# Reviewing an antibody Fv against a Desulfotomaculum NlpC/P60 protein

A lysine on a target helix, met by acidic side chains from the antibody's light chain, is the most distinctive residue of this site. The target is an NlpC/P60 domain-containing protein from an unclassified Desulfotomaculum. All complexes here are computed models, and the binding outcomes drawn from them are predictions, not measurements.

Target sequence: MQYKTGTNVDSIADLKKGDLVFFATDAPKPDITHVGIYIGAGRFIHAANKKEGTIISKLEEPKYLSAFRGGRRFL

Starting Fv: VH: QVQLVQSGAEVKKTGSSVKVSCKASGYTITDMDSHWVRQAPGQALEWMGHFYLRPGYIKYNDKFKGRVTLTVDRSMSTAYMELSSLRSEDTAMYYCKTKYNGDVYWGQGTMVTVSS VL: DIVMTQSPDSLAVSLGERATINCKSSQSLLDREDGKNFLTWYQQKPGQPPKLLIYWASTRASGVPDRFSGSGSGTDFTLTISSLQAEDVAVYYCQNLLDTVLTFGQGTKVEIK

Predicted complex (target, then binder):
């Protein structure tokens, strides 16, 4: 089961390289719309949109702070 | 109806601290963000910092050199801003702000007067 | 930090005439991921807290009259009041919402001529 092998990371301060990071960018809708991989130093890699492809962004950007819905760590 | 109500005006001496409260009502607090902005008399708005409760993220304006502390009491739906080592130039109106469902809400402001 | 510079510092406009306020940022506020400019305009009337007018450079906030419009992209932004009303006497501020330090412009005071 996916839930048995993963651990929730609720705070940005607790993220480690390789954790998944989840965002709900269509507020007030709660649905997760965006996912990335934390790569350390407050940065994550993700698919920004169809045109830009894969890029690196900062979790400290207001749009990601307000949309952040948690992290998940897998063994 | 979202409303932010701030604590009352303060008169403080140089070197002391002030703690301003900002109580939110009219919505269920689940991912409260609070932003603090001040305005010295006749001057521009100045961003002090923000606290995003859900991710647990705090950012301060480095101009204040570690004198600002932001906290949130989730059970009381209240954000706090503490400014330490007060100086006369800290005399200002202090505002809290939050965003909820796409709208922005401001507190009424708290006047802090610092004198020697 | 991104420096936000407004012009003019003050502006006197006759009732019913157009008021134009400029805001320039030291770095682009265009977010390449969303294609949106993270520039916000506030109105602050005397003795009141600021009020949100425009977000994403050009989107009016709920309840803001049609006479307020925002335009511009990148580093150059404009707030326009198409027909100034008495209740529009205020100081107007732009704010950067792209960077991690969310700086304000110095403000533009709008008065009736």
């Amino acid at each position: 089961m996916q839930y048995k092998t993963g651990t929730n990371v609720d705070s940005i301060a607790d993220l480690k390289k390789g954790d998944l990071v989840f965002f709900a960018t269509d507020a007030p809708k709660p649905d997760i719309t965006h996912v990335g991989i934390y790569i350390g130093a407050g940065r994550f890699i993700h698919a920004a949109n169809k045109k830009e492809g894969t890029i690196i962004s900062k979790l400290e950007e207001p749009k990601y702070l307000s949309a952040f819905r948690g992290g998940r760590r897998f063994l | 109806q979202v409303q932010l109500v701030q604590s009352g005006a303060e008169v403080k001496k140089t070197g002391s601290s002030v703690k301003v409260s900002c109580k939110a009502s009219g919505y269920t607090i689940t991912d409260m963000d609070s932003h603090w902005v001040r305005q010295a008399p006749g001057q521009a708005l100045e961003w002090m910092g923000h606290f995003y409760l859900r991710p647990g993220y705090i950012k301060y304006n480095d101009k204040f050199k570690g004198r600002v502390t932001l906290t949130v009491d989730r059970s009381m739906s209240t954000a706090y801003m503490e400014l330490s080592s007060l100086r006369s130039e800290d005399t200002a109106m202090y505002y809290c702000k939050t965003k909820y469902n796409g709208d922005v809400y401001w507190g009424q402001g708290t006047m802090v007067t610092v004198s020697s | 930090d991104i420096v936000m510079t407004q012009s003019p510092d003050s502006l006197a406009v006759s009732l019913g005439e157009r008021a134009t306020i400029n805001c320039k940022s030291s770095q682009s506020l265009l977010d390449r991921e969303d294609g949106k400019n993270f520039l916000t305009w506030y109105q602050q009337k005397p003795g009141q807290p600021p009020k949100l007018l425009i977000y994403w450079a050009s989107t009016r906030a709920s309840g803001v009259p049609d006479r307020f419009s925002g335009s511009g992209s990148g580093t150059d932004f404009t707030l326009t009041i198409s027909s100034l009303q008495a209740e529009d006497v205020a100081v107007y501020y732009c704010q950067n919402l792209l960077d991690t330090v969310l700086t304000f412009g110095q403000g533009t005071k709008v008065e009736i001529k």

Numbering is sequential along each chain. Binder residues are marked heavy or light, and all others belong to the target.

That lysine, K63, starts out forming salt bridges with light D31, E33 and D34 in CDR-L1, with light F38 against it. In CDR-H2, heavy Y52, R54, P55 and Y57 cover a patch that includes target I12, L65, S66, F68 and R69. CDR-L3 meets E60 and P62, and CDR-H3 reaches P28. Each variant is built on and compared with the incumbent, the best design so far.

## Heavy R54Y + P55Y

Predicted affinity falls sharply with this pair of tyrosines. In the incumbent, heavy R54 lies against R69, while heavy P55 nestles against I12 and F68 and hydrogen-bonds through its backbone to S11 and I12. The variant cannot be placed reliably. The rings may be too bulky here, but neither mutation can be blamed alone.

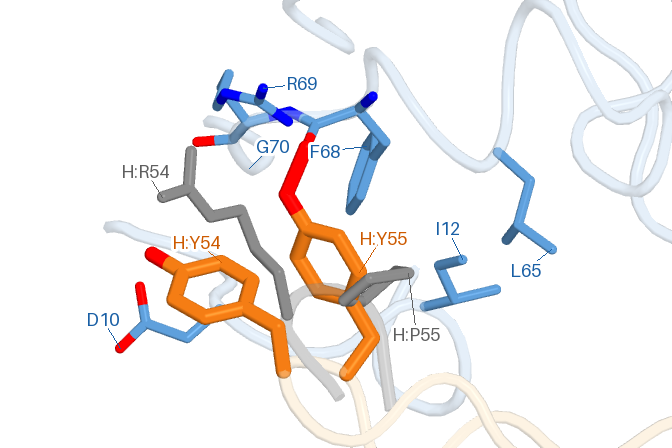
Heavy R54Y + P55Y near target D10, I12, L65, F68, R69 and G70, with old side chains gray, new ones orange and target residues blue. Dashes in these pictures mark polar contacts in a single prediction; a bond that most other predictions lack is treated as absent in the text.

## Heavy Y52S

Serine gives a much lower predicted affinity. The tyrosine rests on L65 and S66 of the target helix, and without it the model finds no trustworthy binding mode. Serine is probably too small to cover that surface.

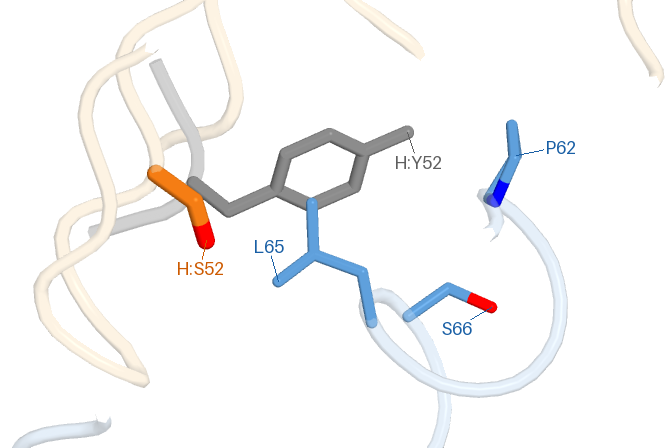
Heavy Y52S beside target P62, L65 and S66.

## Heavy P55I

With isoleucine, predicted affinity is lower. It could in principle continue proline's hydrophobic contact with I12 and F68, yet the complex is too uncertain to read. Proline's ring may also hold the loop in shape for its backbone hydrogen bonds.

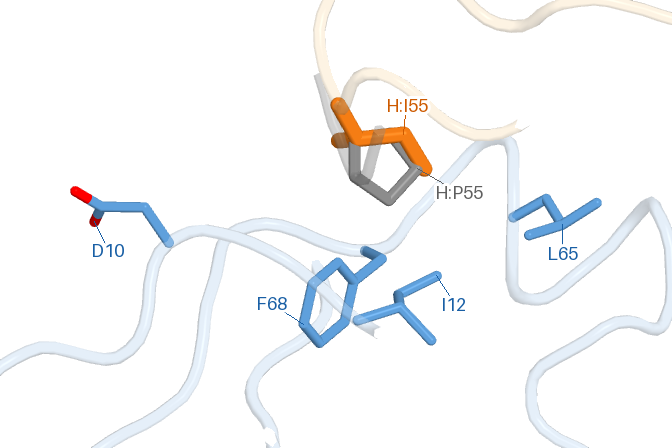
Heavy P55I among target D10, I12, L65 and F68.

## Light L97E

Predicted affinity rises, and this variant becomes the incumbent. Leucine and glutamate both only graze P62 from CDR-L3. Elsewhere, heavy P55 gains contact with L65 and heavy Y57 loses it with I12. The Fv may settle a little differently, but the local contacts do not explain the gain.

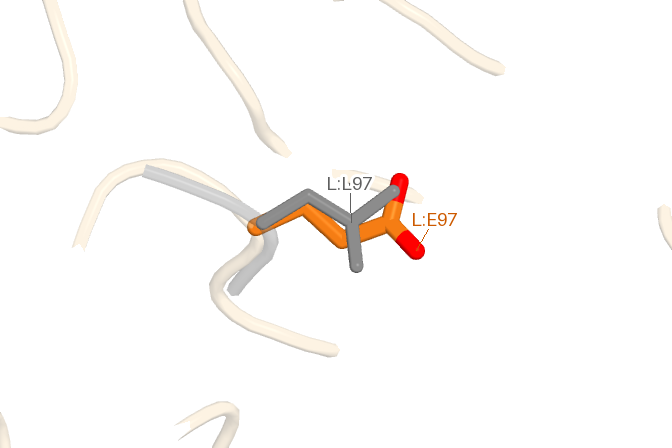
Light L97E, with no target residue close enough to draw.

## Heavy D33E

Lengthening this CDR-H1 acid raises predicted affinity, and the mutation is kept. Aspartate has no stable target contact, whereas glutamate hydrogen-bonds to S66. The charge is the same, so the extra methylene likely supplies the reach.

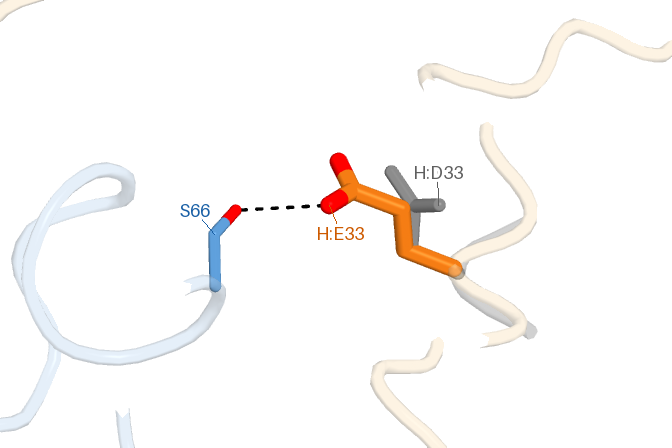
Heavy D33E next to target S66.

## Heavy R54E

Predicted affinity is far lower after this charge reversal. The arginine sits close to the similarly charged R69, so an acid might seem a natural partner. But arginine also packs against R69, while glutamate merely brushes D10, F68 and R69 and forms no salt bridge. The packing apparently outweighs the repulsion.

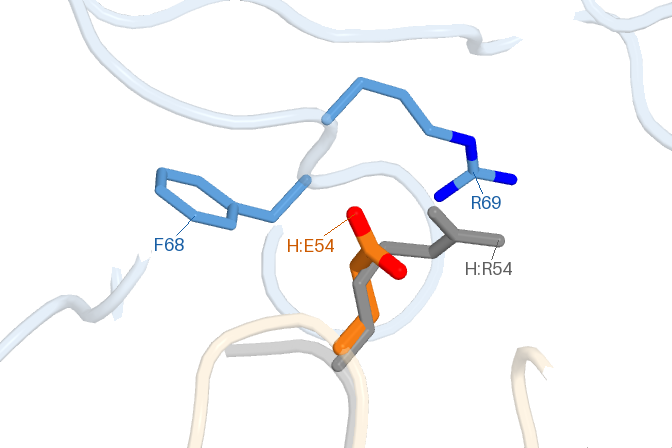
Heavy R54E beside target F68 and R69.

## Heavy R54N

Asparagine also brings a steep fall in predicted affinity. It removes the like-charge pairing but loses the packing against R69, leaving faint contact with D10, L65 and F68. Together with the glutamate result, this suggests that arginine's length and flat guanidinium group matter here.

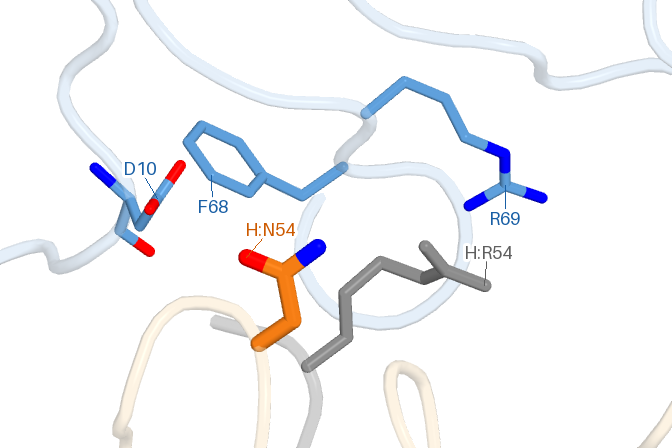
Heavy R54N near target D10, F68 and R69.

## Heavy P55M + Y57K

This variant has far lower predicted affinity. In the incumbent, heavy P55 fits against I12, L65 and F68, and heavy Y57 against E60 and L65. No dependable pose emerges for their replacements. Trading rings for flexible chains may loosen the fit, though the individual effects cannot be separated.

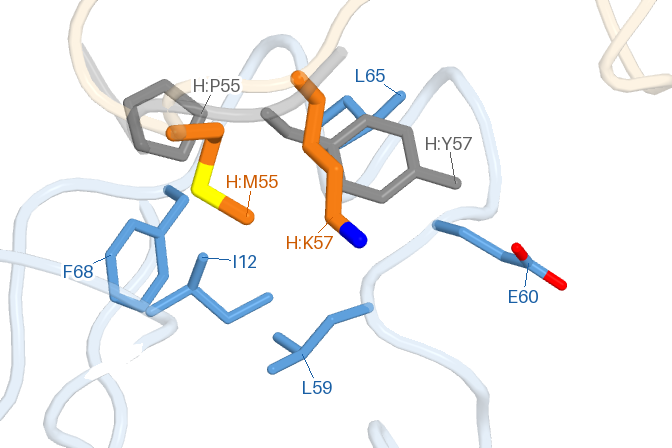
Heavy P55M + Y57K with target I12, L59, E60, L65 and F68.

## Light D31Y + E33Q

Predicted affinity falls a long way when both acids are replaced. The tyrosine lies against K63 and hydrogen-bonds to Y64. The glutamine preserves contact with A48 and the hydrogen bonds to N49 and Y64, and also touches I55. Both positions lose their salt bridges to K63, however, and neutral contacts seem a poor substitute.

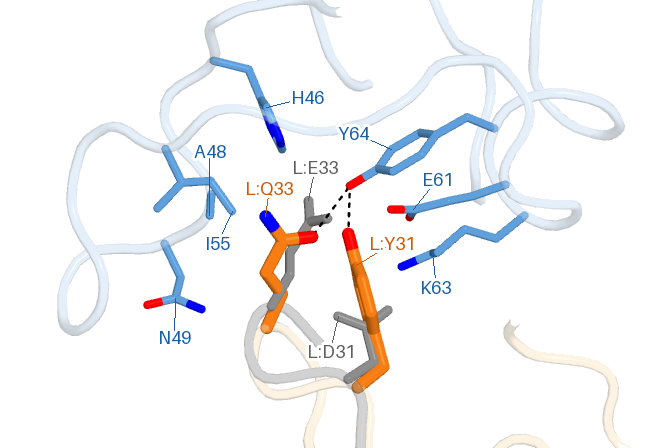
Light D31Y + E33Q amid target A48, N49, I55, K63 and Y64.

## Light D31K

Lysine lowers predicted affinity. It exchanges the salt bridge to K63 for one to E61, while light E33 now lies near the similarly charged E61. Added packing, of light D34 against K63 and heavy R54 against F68, does not make up the difference. Pairing with K63 appears to be the better use of this position.

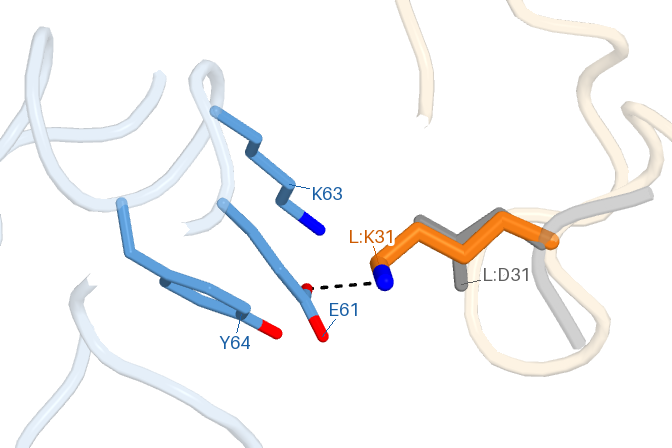
Light D31K near target E61, K63 and Y64.

## Light D99W

Predicted affinity is about the same with tryptophan, so the incumbent stays. Aspartate only skims P62. The indole lies against E61, but neighboring light T100 loses contact with E60, and the changes may cancel.

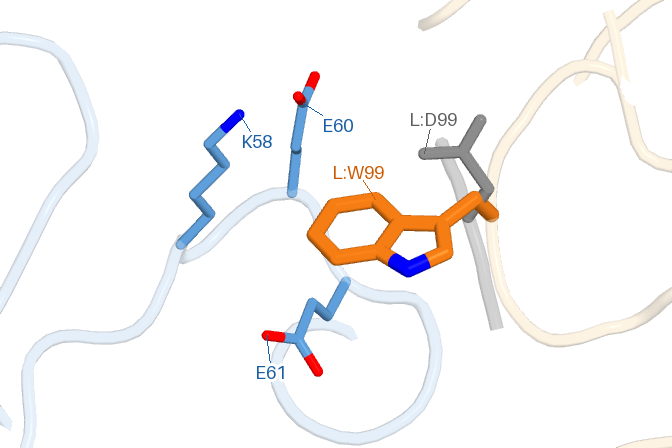
Light D99W beside target K58, E60 and E61.

## Light D99F + T100R

Together these mutations lower predicted affinity. Phenylalanine finds no lasting contact, while arginine keeps threonine's packing against E60 and adds a salt bridge to it. Heavy D31 also gains a salt bridge with R69, and heavy R54 meets D10 and sheds its like-charge pairing. These mostly favorable-looking contacts leave the decline unexplained.

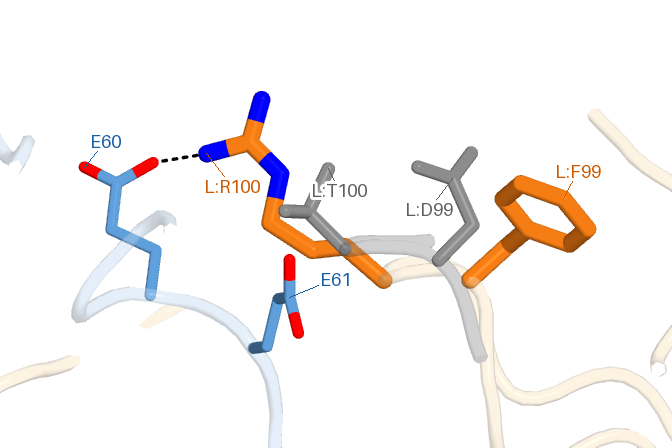
Light D99F + T100R near target E60 and E61.

## Heavy Y52F + light R32E

Predicted affinity falls for this combination. Phenylalanine retains tyrosine's contacts with L65 and S66. Light R32 grazes N49 and E52, and its replacement grazes only E52. Nearby, light E33 gains a hydrogen bond to S57 but comes close to E61. Extra negative charge facing target acids could be the cost, as could the lost hydroxyl.

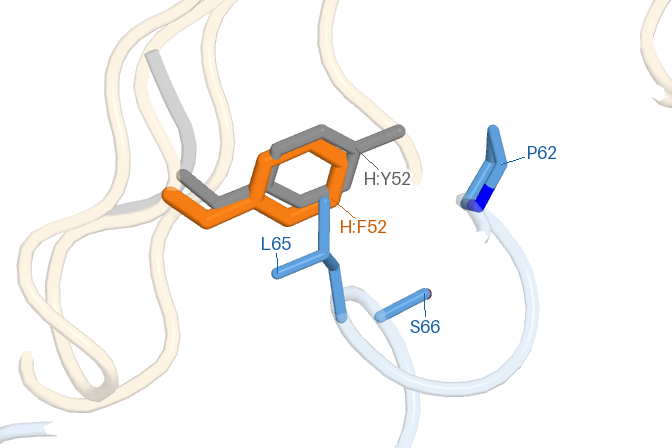
Heavy Y52F beside target P62, L65 and S66.

## Heavy Y57V

Valine leaves predicted affinity lower than the incumbent's. It keeps contact with L65 and picks up I12, but gives up E60. Tyrosine's longer span across E60 and L65 seems to suit this spot better than a compact hydrophobic group.

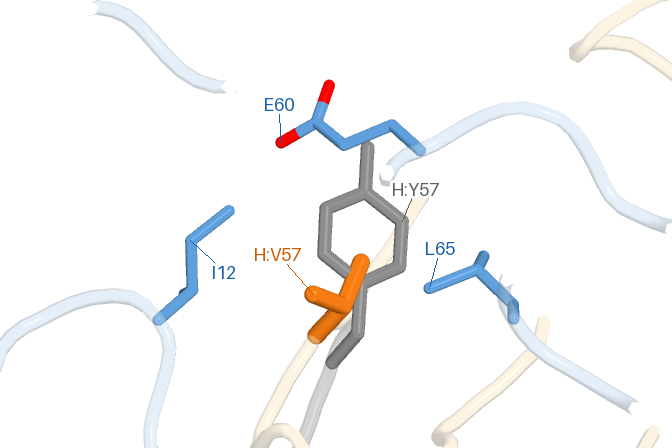
Heavy Y57V among target I12, E60 and L65.

## Heavy L53V + G102N

Predicted affinity is higher, and both mutations carry forward. Heavy position 53 has no persistent target contact before or after. In CDR-H3, asparagine just reaches A27, where glycine had no steady partner. So little contact hardly explains the gain. Loop shape may contribute, and neither mutation can take sole credit.

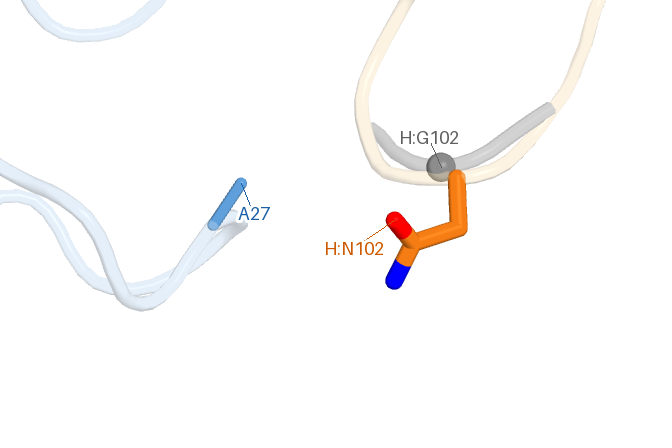
Heavy G102N next to target A27.

## Heavy P55G + light F38L

Shrinking both residues makes predicted affinity fall. Glycine keeps the backbone hydrogen bond with I12 but loses proline's packing against I12, L65 and F68. Leucine fails to maintain phenylalanine's contact with K63. Either loss could be responsible.

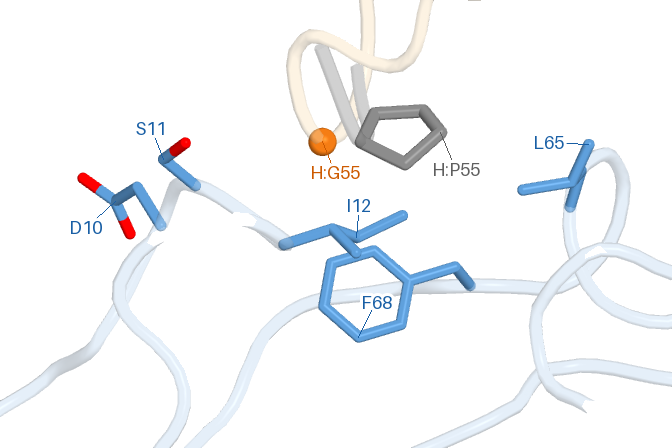
Heavy P55G with target D10, S11, I12, L65 and F68.

## Light D99T

Threonine leaves predicted affinity essentially unchanged and is not adopted. Like aspartate, it has only glancing contact with P62. As with tryptophan, the result fits a tolerant position at the rim of the interface.

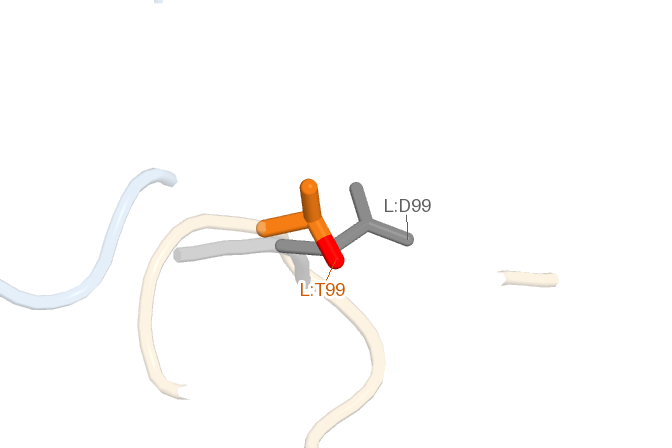
Light D99T, with no target residue near enough to show.

## The resulting design

The best design combines heavy D33E + L53V + G102N with light L97E. Its predicted affinity is far higher than the starting Fv's, and its interface is modeled with confidence.

Final Fv: VH: QVQLVQSGAEVKKTGSSVKVSCKASGYTITDMESHWVRQAPGQALEWMGHFYVRPGYIKYNDKFKGRVTLTVDRSMSTAYMELSSLRSEDTAMYYCKTKYNNDVYWGQGTMVTVSS VL: DIVMTQSPDSLAVSLGERATINCKSSQSLLDREDGKNFLTWYQQKPGQPPKLLIYWASTRASGVPDRFSGSGSGTDFTLTISSLQAEDVAVYYCQNELDTVLTFGQGTKVEIK

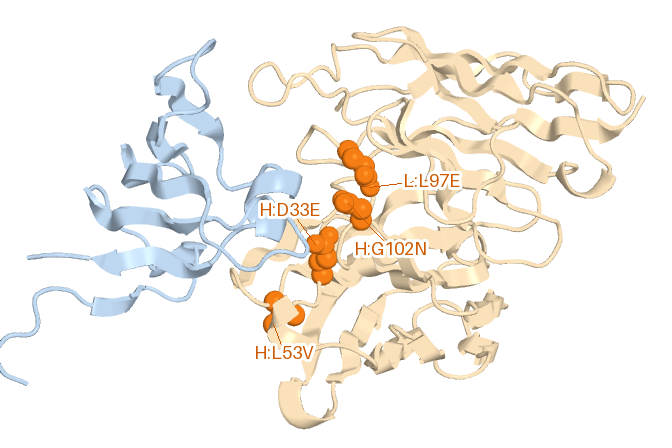
The whole final complex, with the target pale blue, the binder pale orange and side chains that differ from the start as orange spheres.

## What this target wants from a binder

Around K63, the predictions favor acids at light 31 and 33, alongside light D34 and the ring of light F38. Of these, only light 31 is tested alone. In the final model, light R32 also forms a salt bridge with E52, light T100 and L102 cover target E60 and P62, and heavy N101 meets P28.

Across I12, L65, F68 and their neighbors, the predictions favor a large aromatic at heavy 52, arginine at heavy 54, proline at heavy 55 and tyrosine at heavy 57. Glutamate at heavy 33 adds the reach to bond with S66. Light E97 and the heavy V53 and N102 pair are also favored, for unclear reasons.

Every predicted gain comes from positions that previously had little or no target contact, although varying light 99 alone brings none. The models argue against shrinking the CDR-H2 contact residues, replacing the proline, removing acids around K63, or treating heavy R54's nearness to R69 as a flaw to repair. A new salt bridge to E60 or E61 does not guarantee higher predicted affinity.